# A helical minibinder for a Burkholderiales SH3b domain-containing protein

An isoleucine on an exposed strand marked the centre of the site on this target, an SH3b domain-containing protein from Burkholderiales. Prolines and a phenylalanine lay nearby, with charged residues beyond them.

Target sequence: MKSARLFLLSAALMCATAVAHAIEYKSIGPAPAVLYDAPSLKGRKVFIAPRGMPVEVVLTYGEWVKIRDAAGDLNWVESKMLVARRNVVVRAPGARVREAAADNAAVSFSADKGVLLELVEVAPAGWLKVRHRDGPSGFVKAGEVWGE

Starting design, a 93-residue minibinder: SEEAANEFYEGIEELFTEVLSAEDVVEGQGAKATLENDKNAEKQLKKILKKAKKLQKKYKNAPKKIRKQIKAYIKWLEKLLKKAKKIIKKAEQ

Modelled complex:
Amino acid sequence: MKSARLFLLSAALMCATAVAHAIEYKSIGPAPAVLYDAPSLKGRKVFIAPRGMPVEVVLTYGEWVKIRDAAGDLNWVESKMLVARRNVVVRAPGARVREAAADNAAVSFSADKGVLLELVEVAPAGWLKVRHRDGPSGFVKAGEVWGE
Amino acid sequence: SEEAANEFYEGIEELFTEVLSAEDVVEGQGAKATLENDKNAEKQLKKILKKAKKLQKKYKNAPKKIRKQIKAYIKWLEKLLKKAKKIIKKAEQ
């Protein structure tokens, strides 16, 4: 009985430490970026990332960053092509951006799949405050976008 | 071939770079909105779209991944051009 309680406490502590993984997001800067299959300019070009595209930072290796995109693809990009600005990309058809962080709030605008939105802040209960390039801001459900 | 893929991606990179100024005008990023600037952006988008369609035709037998990438870019360009035309039509009323 005493040994089982000590074992459960140890297992819980190891689980808590394992949950400490943080996902780091950045964005492609003001210029389009070439994505490579290796951390080298001699690597194969596999994609051209448009400016502002959100990426998950997986690994940094010298002047290279391994990134994951919204499609789940892993590629390499030069670190100089990334900026700390946070964006999200709409993944749901016709994502509704609302005037307040509530399901019953009026829709301010709709955004098609692939639209980029600046991430202003993370709000409670699965809402994100976002801003469109044209200026309007609002709240979108986290499940309708990628990059958070 | 690797050479053909590199040539394709160089073409796409050029088109992405060429579109930036027209995109800024159409998406309202500039402080100065004029009918002249809107018409210039529309003209530039038509030229870029022609280049993109020519590139798509050149690579019509390429692997599926490449064909999907240029198709998505063309679809995006068409939406942007449609927005430019709408802005101009509204301004001329």
């Amino acid at each position: 009985m005493k040994s089982a309680r000590l074992f459960l406490l140890s297992a819980a502590l190891m689980c808590a430490t394992a949950v400490a993984h943080a996902i780091e997001y950045k964005s492609i800067g003001p210029a389009p970026a070439v994505l490579y299959d290796a951390p080298s300019l001699k690597g194969r070009k596999v994609f051209i990332a448009p400016r502002g595209m959100p990426v998950e930072v997986v690994l940094t290796y010298g002047e290279w960053v391994k990134i994951r995109d919204a499609a789940g693809d892993l590629n390499w990009v030069e670190s100089k092509m990334l900026v700390a600005r946070r964006n999200v990309v709409v993944r749901a058809p016709g994502a509704r951006v609302r005037e307040a962080a509530a399901d019953n709030a009026a829709v301010s605008f709709s955004a098609d799949k692939g639209v980029l939105l600046e991430l202003v802040e993370v709000a409670p209960a699965g809402w994100l405050k976002v801003r469109h390039r044209d200026g309007p801001s609002g709240f979108v459900k986290a499940g309708e976008v990628w990059g958070e | 071939s690797e050479e053909a893929a590199n040539e394709f991606y160089e073409g796409i990179e050029e088109l992405f770079t060429e579109v930036l100024s027209a995109e800024d005008v159409v998406e309202g990023q500039g402080a100065k909105a004029t009918l002249e600037n809107d018409k210039n952006a529309e003209k530039q988008l038509k030229k870029i779209l022609k280049k993109a369609k020519k590139l798509q035709k050149k690579y019509k037998n390429a692997p599926k991944k490449i064909r999907k990438q240029i198709k998505a870019y063309i679809k995006w360009l068409e939406k942007l051009l449609k927005k430019a035309k709408k802005i101009i039509k509204k301004a001329e009323q």

All structures and binding outcomes here were predicted by computer, and none was measured.

At the start, binder helix 1 ran across that isoleucine, target I48, and on to target R51 and R133. Helix 3 met target F47, D112 and D134. Each variant was made from the working design, meaning the best so far, and compared with it. All swaps were in the binder.

## Helix 1 from the arginines to the central strand

L20G removed a leucine that rested against target R51 and hydrogen-bonded to it through the backbone. The variant underperformed badly in silico. No reliable bound arrangement emerged, probably because glycine offers no side chain for packing and tends to loosen a helix.

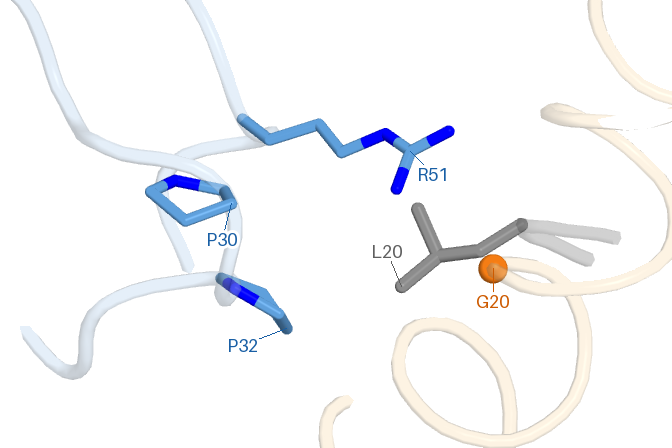
L20G near target P30, P32 and R51, with the old side chain gray, the new one orange and target residues blue. Dashes in these pictures mark polar contacts in a single prediction; the description keeps to bonds found in a majority of the models.

L20E+E23W replaced the same leucine along with a glutamate that formed salt bridges to target R51 and R133. The pair was predicted to be very harmful, and the binder could not be placed with confidence. Lost nonpolar packing, lost charge pairing or the bulk of tryptophan could each have contributed.

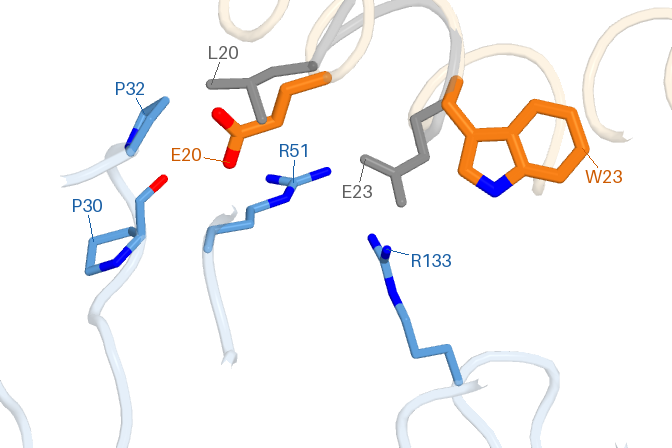
L20E+E23W laid onto the earlier design's pose, with target P30, P32, R51 and R133.

T17G changed a threonine that only grazed target P32. This was predicted to impair binding severely, leaving no trustworthy pose. So slight a contact hardly explained the loss, and glycine may instead have destabilized helix 1.

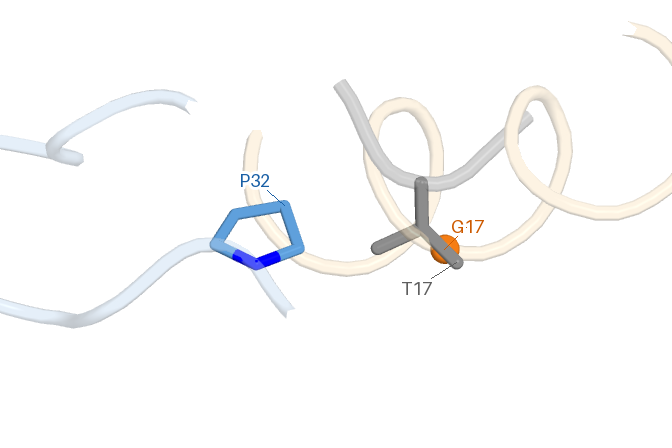
T17G beside target P32.

E13L exchanged a glutamate lying against target I48 for leucine. The variant outperformed the start in silico and became the working design. L13 touched target P32 as well as I48, a nonpolar surface that likely suited leucine better than a charged group. Elsewhere, binder K65 gained a salt bridge to target D73 and binder Q69 a hydrogen bond to the I48 backbone, while binder E2 lost contact with target R44.

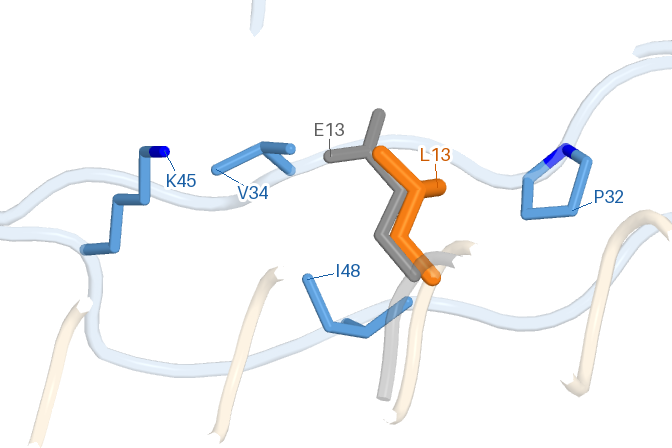
E13L among target P32, V34, K45 and I48.

## The binder's loop and helix 3

Q29D+Q69T altered two glutamines. Q29, in the loop, touched target R133 and hydrogen-bonded to its backbone, while Q69, on helix 3, lay against target F47 and bonded to the I48 backbone. Together the swaps were predicted to be highly harmful, and the model settled on no dependable complex. The shorter side chains may have fallen short of the target backbone, though neither swap was tested alone.

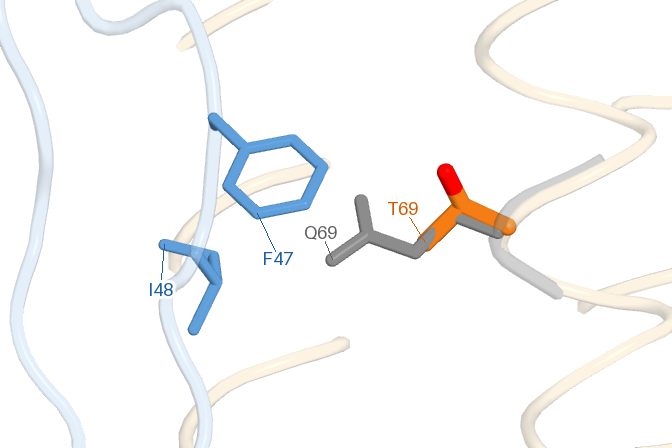
Q69T laid onto the earlier design's pose, beside target F47 and I48.

I87K put lysine at a helix 3 position that had no lasting contact with the target. It was predicted to be helpful and was carried forward. K87 made no steady contact either, so the interface did not explain the gain.

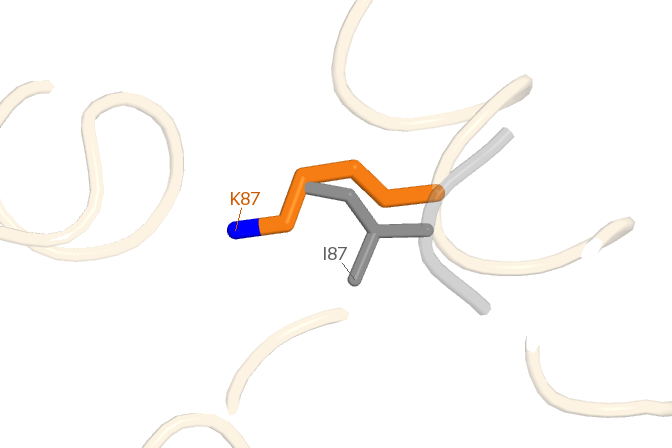
I87K, with no target residue close enough to be drawn.

## Helix 1 at the nonpolar patch and its edges

I12L reshaped a side chain that leaned on target I48. Predicted to improve binding, it joined the working design. L12 met the same residue, so the benefit may have come from a subtly better fit or from leucine's greater preference for helices.

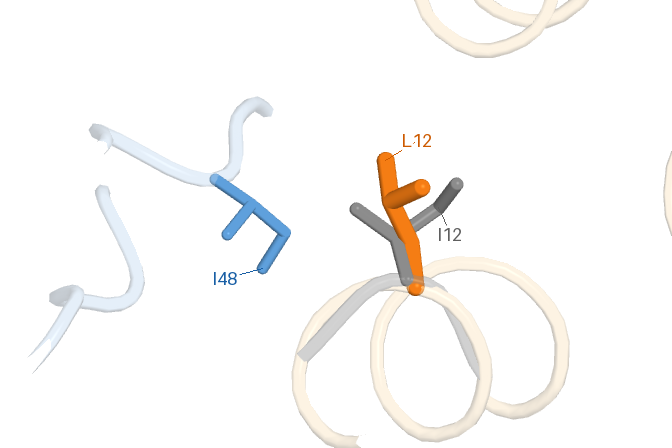
I12L against target I48.

E27L replaced a glutamate that touched target R133 and sat near the like charge of target D134. The swap was predicted to be harmless but no real help, and the working design kept E27. Leucine lay against both R133 and D134. Any relief from repulsion may have been offset by losing attraction to the arginine.

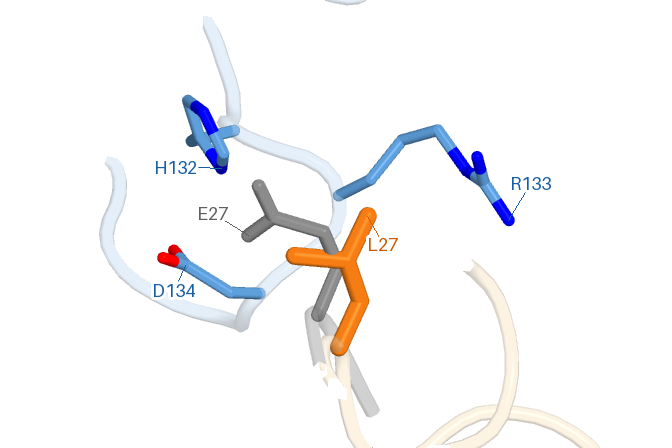
E27L near target H132, R133 and D134.

L13K placed lysine where leucine now contacted target P32, V34 and I48. It underperformed in silico, so L13 stayed. The lysine reached V34 and I48 but not P32, and binder E27 no longer sat close to target D134. With leucine ranked above both glutamate and lysine, this position appeared to prefer a nonpolar side chain to either charge.

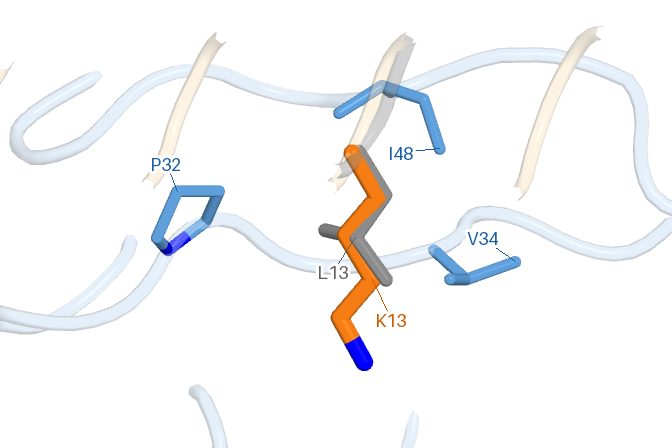
L13K with target P32, V34 and I48.

E2K+F16M changed a glutamate that was again touching target R44 and a phenylalanine that covered target P32, I48 and P50. The combination outperformed the working design in silico, and both swaps were kept. K2 still met R44 and added a hydrogen bond to the backbone of target K42, while M16 retained the phenylalanine's partners. The new bond, a better fit by flexible methionine, or both could have been responsible.

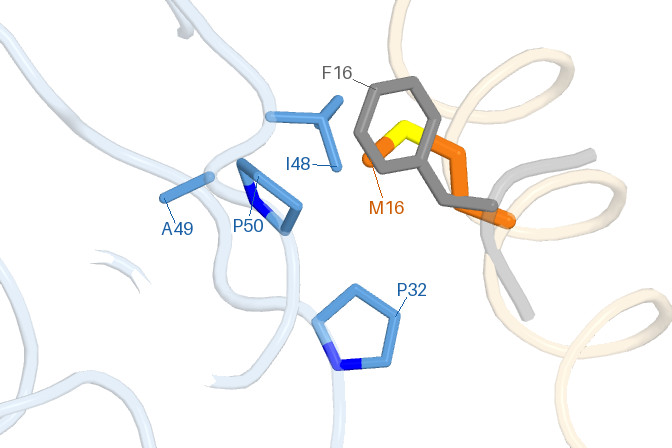
F16M beside target P32, I48, A49 and P50.

## The target's charged loops

E23Y+K79H exchanged two residues engaged in salt bridges, E23 with target R51 and R133, and K79 with target D112. The variant was predicted to impair binding and was set aside. Y23 hydrogen-bonded to R133, and H79 had no stable partner. Binder L20 and Q29 lost their hydrogen bonds and binder K83 its salt bridge to target D134, although binder K65 gained a bond to the target V46 backbone. Weaker charge pairing was a likely cause, with each swap's share unknown.

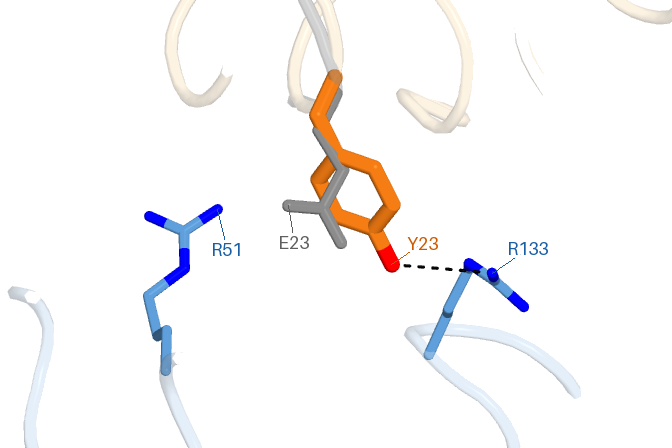
E23Y facing target R51 and R133.

## The edge of the central strand

Q69Y introduced tyrosine where glutamine met target F47 and the I48 backbone. In silico it underperformed by a wide margin, and Q69 remained. Y69 kept those contacts, but binder K79 and K83 lost their salt bridges and L20 its bond to target R51. New contacts from binder N6 and E10 to target K45, and from L20 to target P32, evidently did not compensate. The larger ring may have shifted how helix 3 sat on the target.

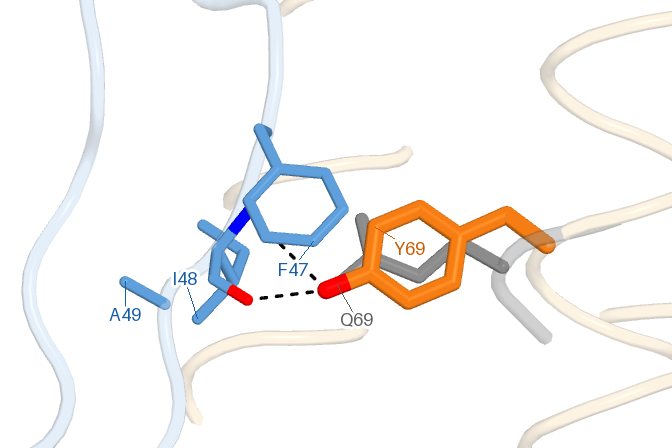
Q69Y alongside target F47, I48 and A49.

Y9Q replaced a tyrosine that stretched along target K45, V46, F47 and I48 and hydrogen-bonded to the V46 backbone. This swap was predicted to be harmful and was not adopted. Q9 held the same partners, but probably with less packing surface than the ring. Binder Q69 moved its backbone bond from target I48 to V46, binder N6 and E10 gained contacts with K45, and L20 lost its bond to target R51.

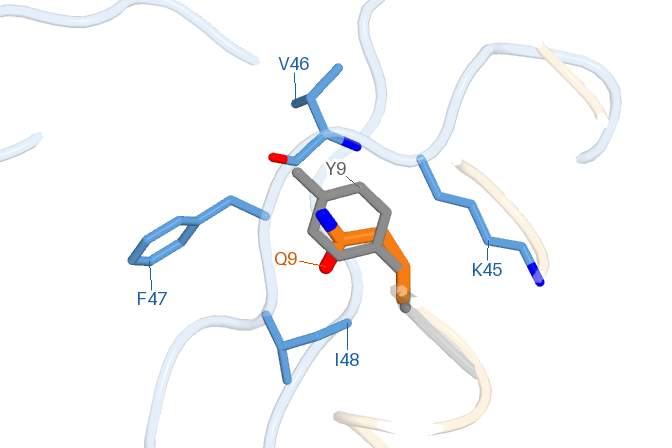
Y9Q along target K45, V46, F47 and I48.

## Around target R51 and R133

D24H substituted histidine for an aspartate paired with target R51 and R133. Binding was predicted to be impaired, and the working design was unchanged. H24 only brushed R133, and binder L20 and Q29 lost their hydrogen bonds. A mostly neutral histidine was presumably a poor replacement for an acid next to the arginines.

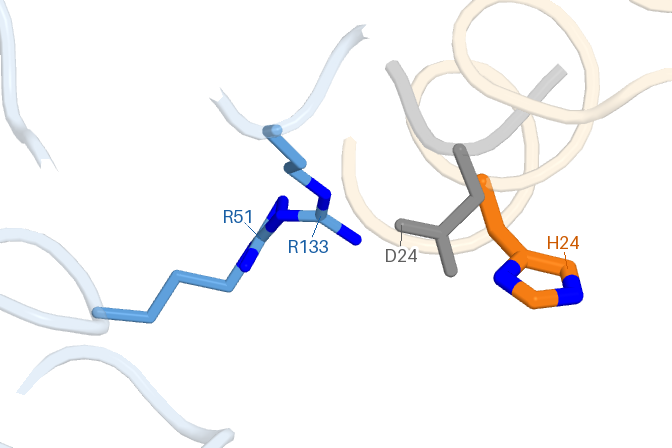
D24H near target R51 and R133.

L20E, this time alone, changed the leucine that lay against target R51 and bonded to it through the backbone. The variant underperformed in silico and was dropped. E20 preserved those interactions, so the contacts gave no clear reason. Taken with the glycine result, this suggested that the position favored nonpolar bulk, even beside an arginine.

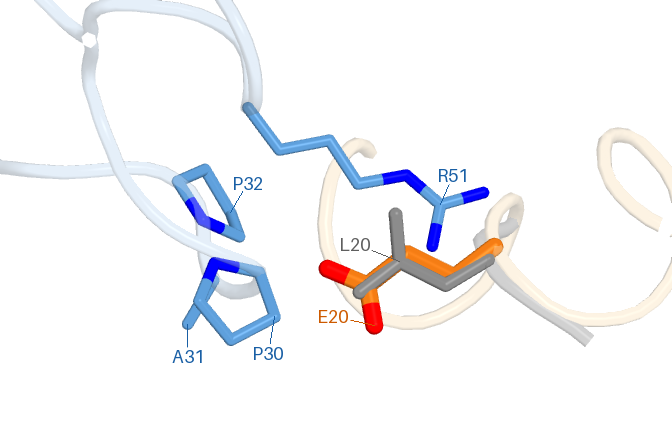
L20E with target P30, A31, P32 and R51.

## The whole interface

The best design carried E2K+I12L+E13L+F16M+I87K. It far outperformed the start in silico, and its interface was predicted with confidence.

Final sequence: SKEAANEFYEGLLELMTEVLSAEDVVEGQGAKATLENDKNAEKQLKKILKKAKKLQKKYKNAPKKIRKQIKAYIKWLEKLLKKAKKKIKKAEQ

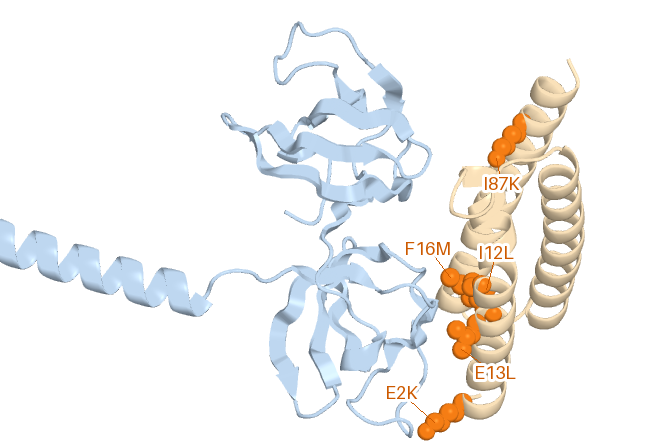
The final complex, with the target pale blue, the binder pale orange and side chains that differ from the start as orange spheres.

The predictions favored a nonpolar helix face over target P32, I48 and P50, built from binder L12, L13 and M16, although methionine was never tested alone. Along the target's strand, they preferred aromatic Y9 and slender, polar Q69, each combining packing with a hydrogen bond to the backbone. At the target's arginines, they favored acids at binder positions 23 and 24, with the clearer evidence for D24, and leucine at 20.

Around the rim, binder K2 and Q29 bonded to the target backbone, and K79 and K83 paired with target D112 and D134, though none of these contributions was isolated. Away from the contacts, lysine ranked above isoleucine at binder position 87. The predictions argued against glycine in helix 1, charge at 13, an acid at 20, a bulky ring at 69 and giving up the salt bridges to target R51 and R133.